The target was a bacterial toxin: MGVFALTLAAKNDLRGIARFTEERWGRAQRLHYLKGLDETFKILADSPRLGNPCDYIEPDLRKHPFQSHVVFYNCRSEEEIQVIRVLHKNMDTQYRMLLRHSET

The starting nanobody, numbered sequentially along its chain, was: QVQLVESGGGMVQPGGSLRLSCAASGFAIRTSIMHWVRRAPGKGPEWVSTIIVYLDFESYADSVEGRFTISRDNAKNTLYLQMNSLKPEDTALYYCAKDKGGSPGPGYAYWGQGTQVTVSS

A model of the two together, with the target as the first chain:
Amino acid sequence: MGVFALTLAAKNDLRGIARFTEERWGRAQRLHYLKGLDETFKILADSPRLGNPCDYIEPDLRKHPFQSHVVFYNCRSEEEIQVIRVLHKNMDTQYRMLLRHSET
Amino acid sequence: QVQLVESGGGMVQPGGSLRLSCAASGFAIRTSIMHWVRRAPGKGPEWVSTIIVYLDFESYADSVEGRFTISRDNAKNTLYLQMNSLKPEDTALYYCAKDKGGSPGPGYAYWGQGTQVTVSS
Repeated sequence: MGVFALTLAAKNDLRGIARFTEERWGRAQRLHYLKGLDETFKILADSPRLGNPCDYIEPDLRKHPFQSHVVFYNCRSEEEIQVIRVLHKNMDTQYRMLLRHSET
Repeated sequence: QVQLVESGGGMVQPGGSLRLSCAASGFAIRTSIMHWVRRAPGKGPEWVSTIIVYLDFESYADSVEGRFTISRDNAKNTLYLQMNSLKPEDTALYYCAKDKGGSPGPGYAYWGQGTQVTVSS
């Protein structure tokens, strides 16, 4: 079974998603959405090359969609990923990745 | 082998407190979604609380919110339920459970034998 870890930025993204989904759809839908993301992380950890390469943003970065969001991650090994960001599909990905660096 | 062992139950008076423990083995709780579920005599299972451990995200049933607190110790691979202001209706067998993943709502892949909590005068 693969494992995953989240960066601080990815955890903050998920907390923002939790707030947004609760405000829009309530607490039950919030938990449902977060559980879907959890399953996506597990799927990617088991098959790290499943996501599309996006080296044009950062070397070894990959992306995989989940509903209205995109999971950005890199492969640490054949059975380990690091989730870098979870961004809304309409966001400027390069801009958000630059903001991640400035927010450390 | 996934194993969950609950402990810390007992008899208390109304208004009292108990802290339940759930020792997990065969998986790491720090990457898991974990639950507390209880079963009162003659009733089916009732969801009590959930933690998404890697987010520190906690959710509670309306009947226990403000009185119960879910927490964990990742180094000991142990889940906790702090129960305060206990009421007779909290009397139940309490189980911890590992979420089965991917499904909406409470879907449990593994749970332990439970620990009995009895609240009476």

All structures and changes in binding described here were predicted by a computational model, and none was measured.

The substitution L55D, in the binder's CDR2, ranked lower than the starting design, which remained the template. It exchanged a hydrophobic side chain for a negatively charged one. Neither molecule could be placed reliably on the toxin, so no particular contact explained the difference.

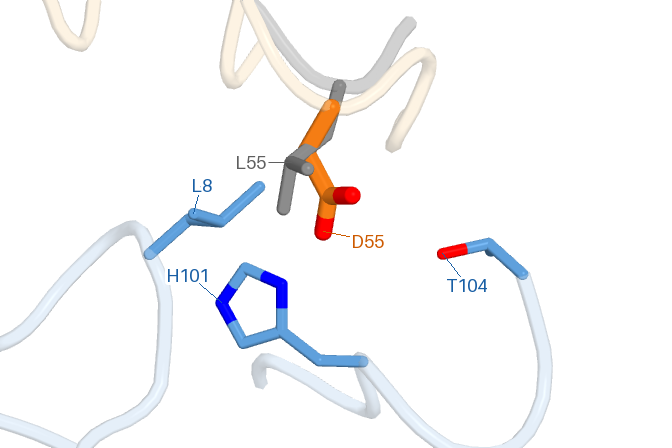
L55D near target Leu8, His101 and Thr104, with the old binder laid onto the new pose, the old side chain gray, the new one orange and target residues blue. Dashes in these pictures mark polar contacts in a single prediction; only those that persist from model to model count as bonds in the text.

Y54H, at the neighboring CDR2 position, had a positive predicted effect and became the template. With tyrosine, the binding mode had been uncertain. His54 lay against target Phe4 and formed a hydrogen bond to its backbone, suggesting that the smaller ring was easier to accommodate beside this strand.

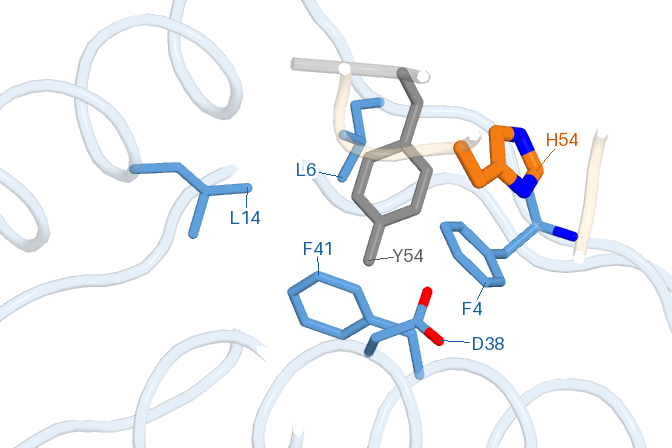
Y54H with target Phe4, Leu6, Leu14, Asp38 and Phe41.

The L55Y variant underperformed badly in silico. In the template, Leu55 nestled against target Phe4, Asp38 and Phe41, whereas tyrosine left the complex without a well-defined arrangement. A rigid ring tipped with a hydroxyl may have suited this largely hydrophobic patch less well than a branched aliphatic chain.

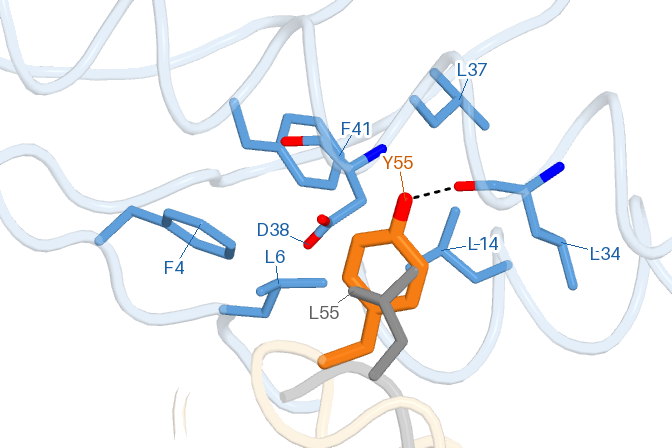
L55Y among target Phe4, Leu14, Leu34, Asp38 and Phe41.

In CDR3, P104Y was essentially neutral in the ranking and was not carried forward. Pro104 had only grazed target His32, while tyrosine rested against both His32 and Gln29 and made a hydrogen bond to the latter. Binder Pro106 also gained contact with target Leu31. These additions brought no clear predicted benefit.

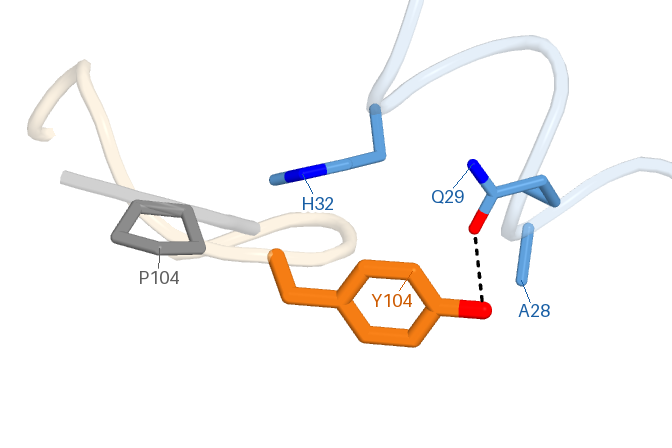
P104Y beside target Ala28, Gln29 and His32.

The predicted effect of P106Y was negative. Pro106 made only a glancing contact with target Lys35, yet the variant could not be positioned with confidence. Proline restricts the backbone, so its value may have lain in shaping CDR3, although the bulk of tyrosine could also have been responsible.

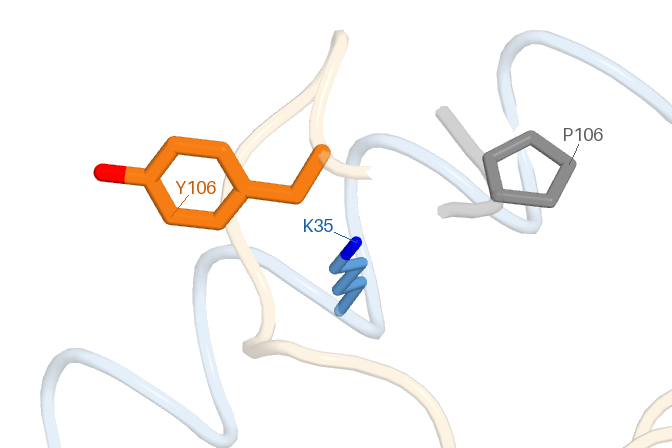
P106Y near target Lys35, with the variant laid onto the earlier design's pose.

G107S, also in CDR3, ranked far higher and became the template, which now carried Y54H+G107S. Gly107 had scarcely reached target Lys35, whereas serine formed a hydrogen bond with it, and binder Pro106 settled against target Leu31. Serine plausibly helped both by offering a polar partner to the lysine and by limiting the flexibility of the loop.

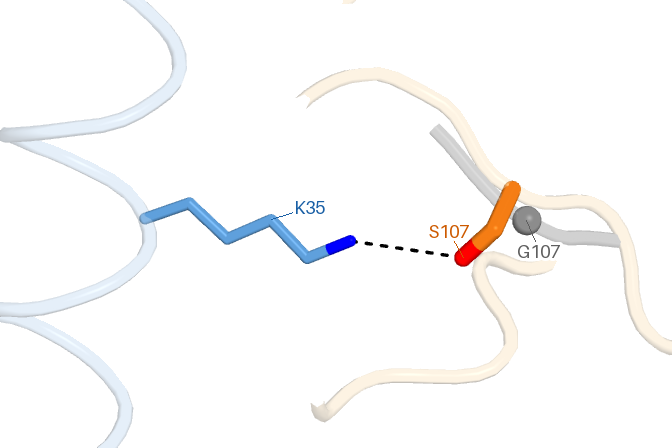
G107S and target Lys35.

With F57P in CDR2, the predicted effect was strongly negative. The ring of Phe57 had covered target Arg30, Leu31 and Leu34 along a helix, and no dependable binding mode remained after its replacement. Proline removed a broad nonpolar surface and a backbone NH together, and either loss could have mattered.

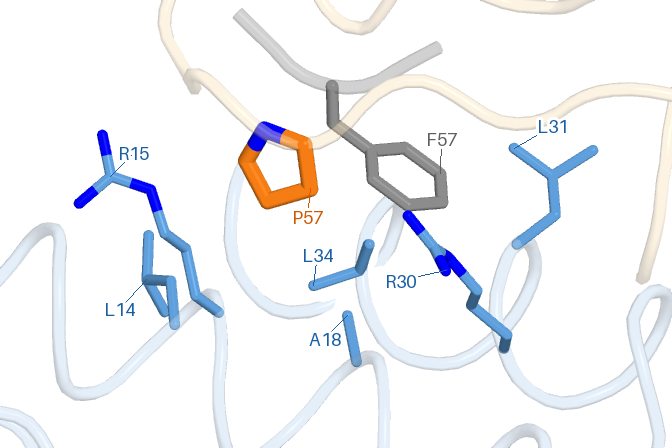
F57P with target Ala18, Arg30, Leu31 and Leu34.

The CDR3 variant G101N ranked far below the template. Gly101 had brushed target Lys35 and Glu39. Asparagine kept only the marginal contact with Glu39, while binder Asp99 gained packing against Lys35. These small shifts did not explain so large a decline, which may have reflected a backbone conformation favorable to glycine.

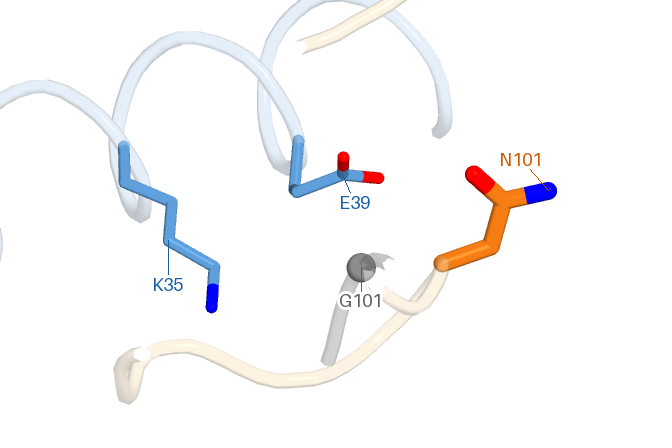
G101N near target Lys35 and Glu39.

T50S, in CDR2, underperformed in silico. Both threonine and serine lay against target Leu31, so the contacts gave no clear explanation. Threonine's extra methyl group may have provided a closer nonpolar fit or steadied the binder's own strand.

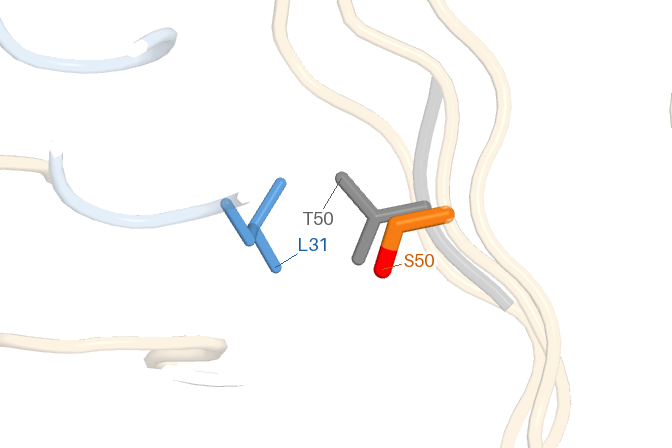
T50S beside target Leu31.

For D99L, in CDR3, the predicted effect was sharply negative. Asp99 had formed a salt bridge with target Lys35, despite lying close to the like charge of target Glu39. Leucine removed attraction and repulsion alike, and the placement of the binder became uncertain. The salt bridge appeared to be worth more than the repulsion cost.

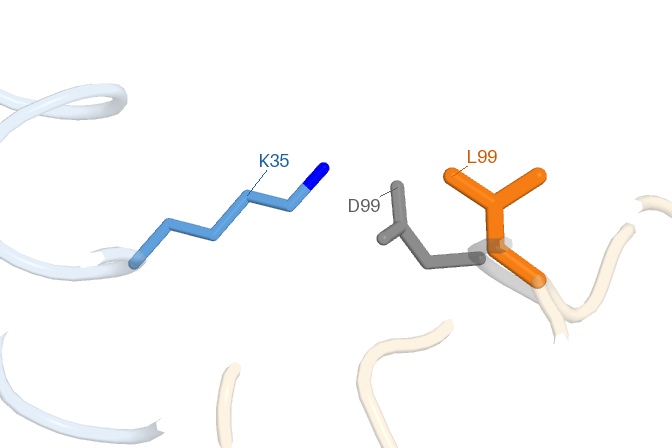
D99L near target Lys35, with the variant superimposed on the earlier design's pose.

The CDR2 substitution I52V ranked much lower. Ile52 had spanned target Leu31, Leu34, Lys35 and Asp38 on one face of a helix, but the valine variant had no reliable orientation on the toxin. Since valine is only one carbon smaller, the result suggested a close fit that depended on the full reach of isoleucine.

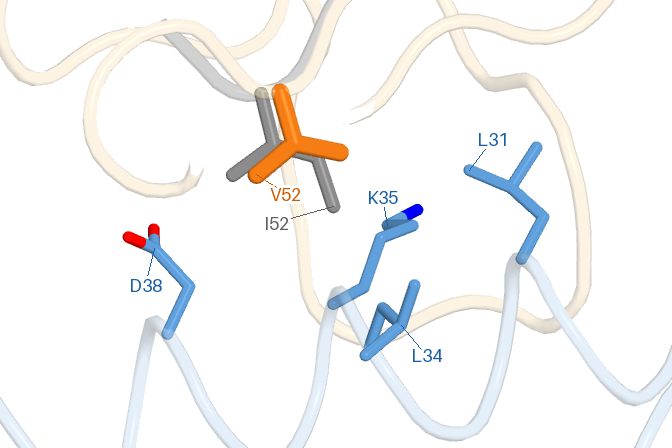
I52V with target Leu31, Leu34, Lys35 and Asp38.

G102D, in CDR3, had a negative predicted effect. The backbone of Gly102 had made a hydrogen bond to target Glu39. Aspartate held no consistent contact with the toxin, and the bond from binder Ser107 to target Lys35 also disappeared. Repulsion between the new carboxylate and Glu39 may have displaced the loop.

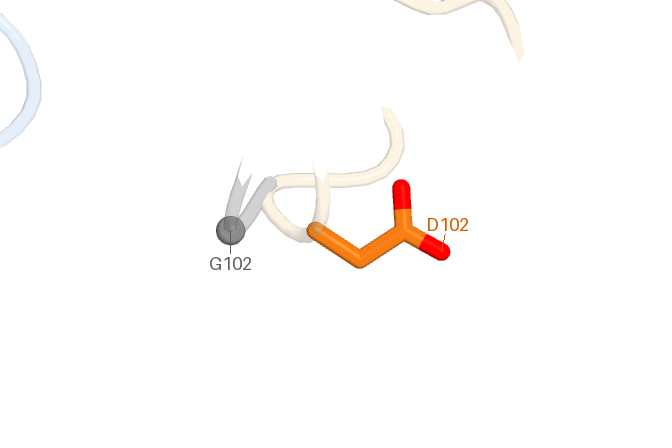
G102D, with the old binder laid onto the new pose and no target residue close enough to be drawn.

P104Q underperformed the template by a wide margin in silico. Glutamine leaned on target His32, as proline did in this template, but binder Ser107 lost its hydrogen bond to target Lys35. A change in loop shape was a possible cause. Tyrosine had been tolerated here before Ser107 was present, so any need for proline may have depended on the replacement or on the rest of the loop.

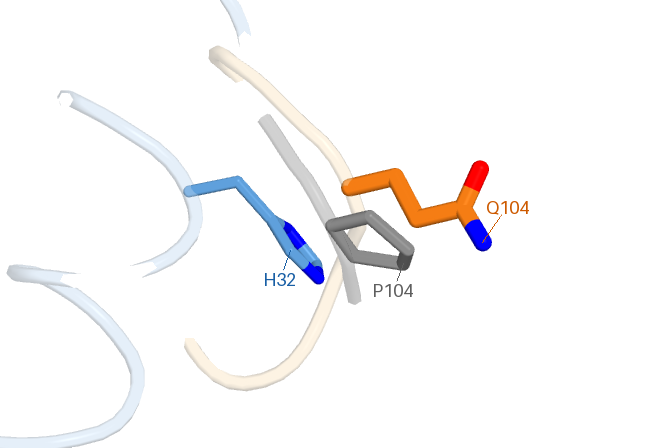
P104Q beside target His32.

The L55W variant ranked lower. Leu55 had contacted target Phe4, Leu14, Asp38 and Phe41. Tryptophan gave up Phe4, extended to Leu6, Leu34 and Leu37, and formed a hydrogen bond with Asp38. Binder Phe57 and Asp99 gained packing against target Ala18 and Lys35, respectively. However, binder Thr50 parted from target Leu31, and binder Ile52 from target Lys35 and Asp38. The large indole seemed to win its contacts at the expense of its neighbors' fit.

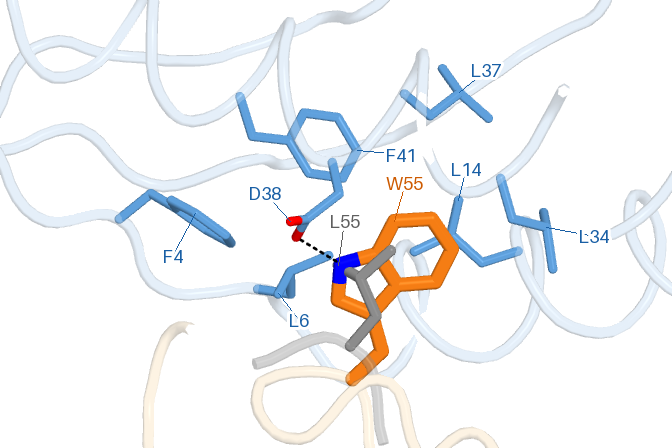
L55W among target Phe4, Leu6, Leu14, Leu34, Leu37, Asp38 and Phe41.

G101D produced a strongly negative predicted effect. In place of glycine's light contacts with target Lys35 and Glu39, aspartate skimmed Glu39 and Lys42. Binder Ile52 and Ser107 lost their interactions with Lys35, and binder Phe57 exchanged target Leu31 for Ala18. Because neutral asparagine had also fared very poorly, a need for glycine's small size or flexibility was a likelier explanation than charge alone.

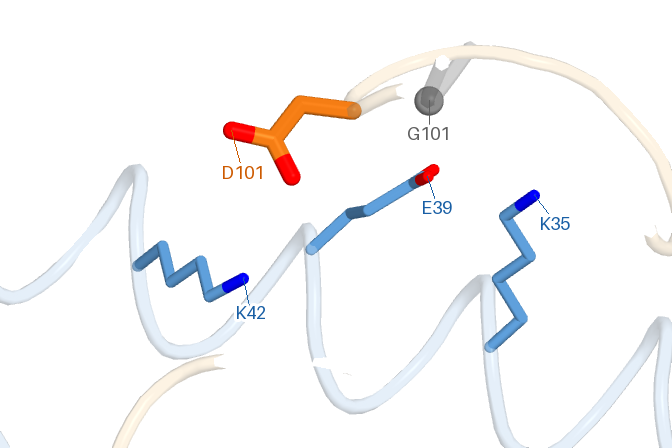
G101D near target Lys35, Glu39 and Lys42.

H54G outperformed the template in silico and replaced it, with Ser107 retained. Glycine surrendered the packing and hydrogen bond that histidine had made with target Phe4, leaving only faint contacts with Phe4, Leu6 and Asp38. Binder Phe57 gained target Ala18, but it and binder Thr50 lost target Leu31, and binder Ile52 lost target Lys35. The contacts alone did not account for the improvement. The progression from tyrosine through histidine to glycine suggested that less bulk, or a freer backbone, helped CDR2 to seat itself.

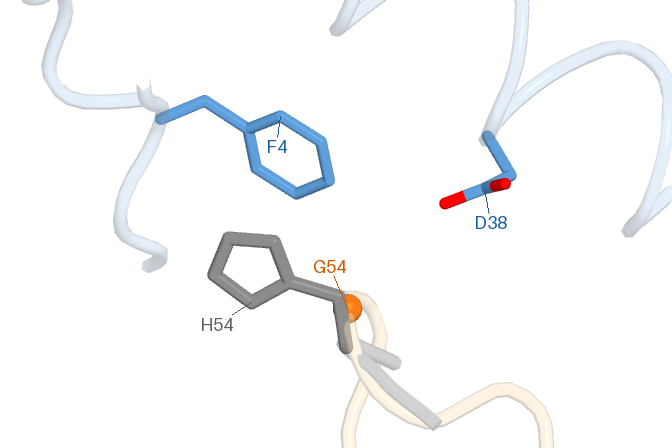
H54G with target Phe4 and Asp38.

Repeated on the Gly54 template, I52V again ranked far lower. Ile52 now rested against target Leu34 and Asp38, and valine kept only Asp38. The loss of the hydrophobic partner supported the inference that this position needed the longer side chain.

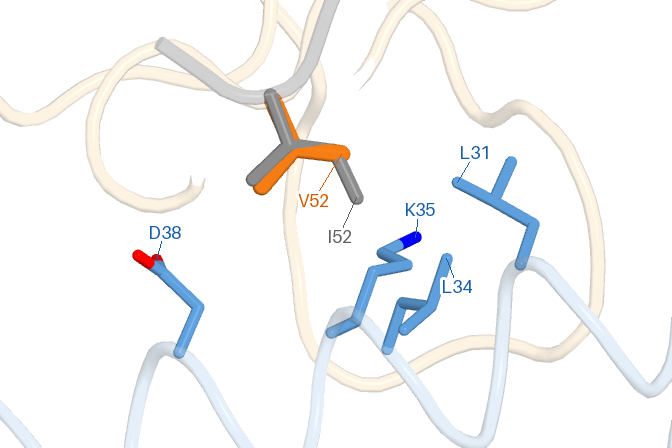
I52V on the Gly54 template, with target Leu31, Leu34, Lys35 and Asp38.

The best design overall carried Y54G+G107S, ranked far higher than the starting nanobody and had a confidently predicted interface: QVQLVESGGGMVQPGGSLRLSCAASGFAIRTSIMHWVRRAPGKGPEWVSTIIVGLDFESYADSVEGRFTISRDNAKNTLYLQMNSLKPEDTALYYCAKDKGGSPGPSYAYWGQGTQVTVSS

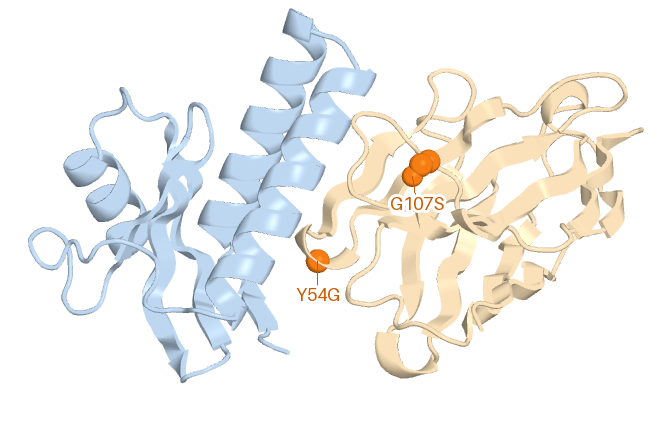
The whole final complex, with the target pale blue, the binder pale orange and the side chains that differ from the start as orange spheres.

Taken together, the predictions favored a binder whose CDR2 supplied closely fitted hydrophobic side chains. In the final complex, binder Leu55 sat among target Phe4, Leu14, Leu34, Asp38 and Phe41, binder Ile52 met target Leu34 and Asp38, and binder Phe57 covered target Ala18, Arg30 and Leu34. Beside them, glycine was preferred at position 54, and threonine over serine at position 50.

In CDR3, the predictions favored polar partners for target Lys35, namely a carboxylate at binder position 99 and the backbones of Ser103 and Gly105. Serine was preferred to glycine at position 107, although its hydrogen bond was not among the final complex's established contacts. Binder Pro104 and Pro106 lay against target His32 and Leu31, respectively.

Other contacts were never tested by substitution. Binder Asp56 and Asp62 formed salt bridges with target Lys11 and Arg27, and binder Ile33 and Trp47 rested on target Lys35 and Arg27. Hydrogen bonds joined binder Ser59 to target Arg30, and the backbones of binder Thr31 and Tyr60 to target Lys42 and Arg27.

The predictions disfavored shortening binder Ile52, replacing Phe57 with proline, putting an aromatic or acidic residue at position 55, and exchanging the charge of Asp99 for a hydrophobic group. They also disfavored the side chains tried in place of Gly101 and Gly102, glutamine at position 104 and tyrosine at position 106. Against this toxin, better predicted binding appeared to depend more on close fit and suitable loop shape than on larger side chains reaching additional residues.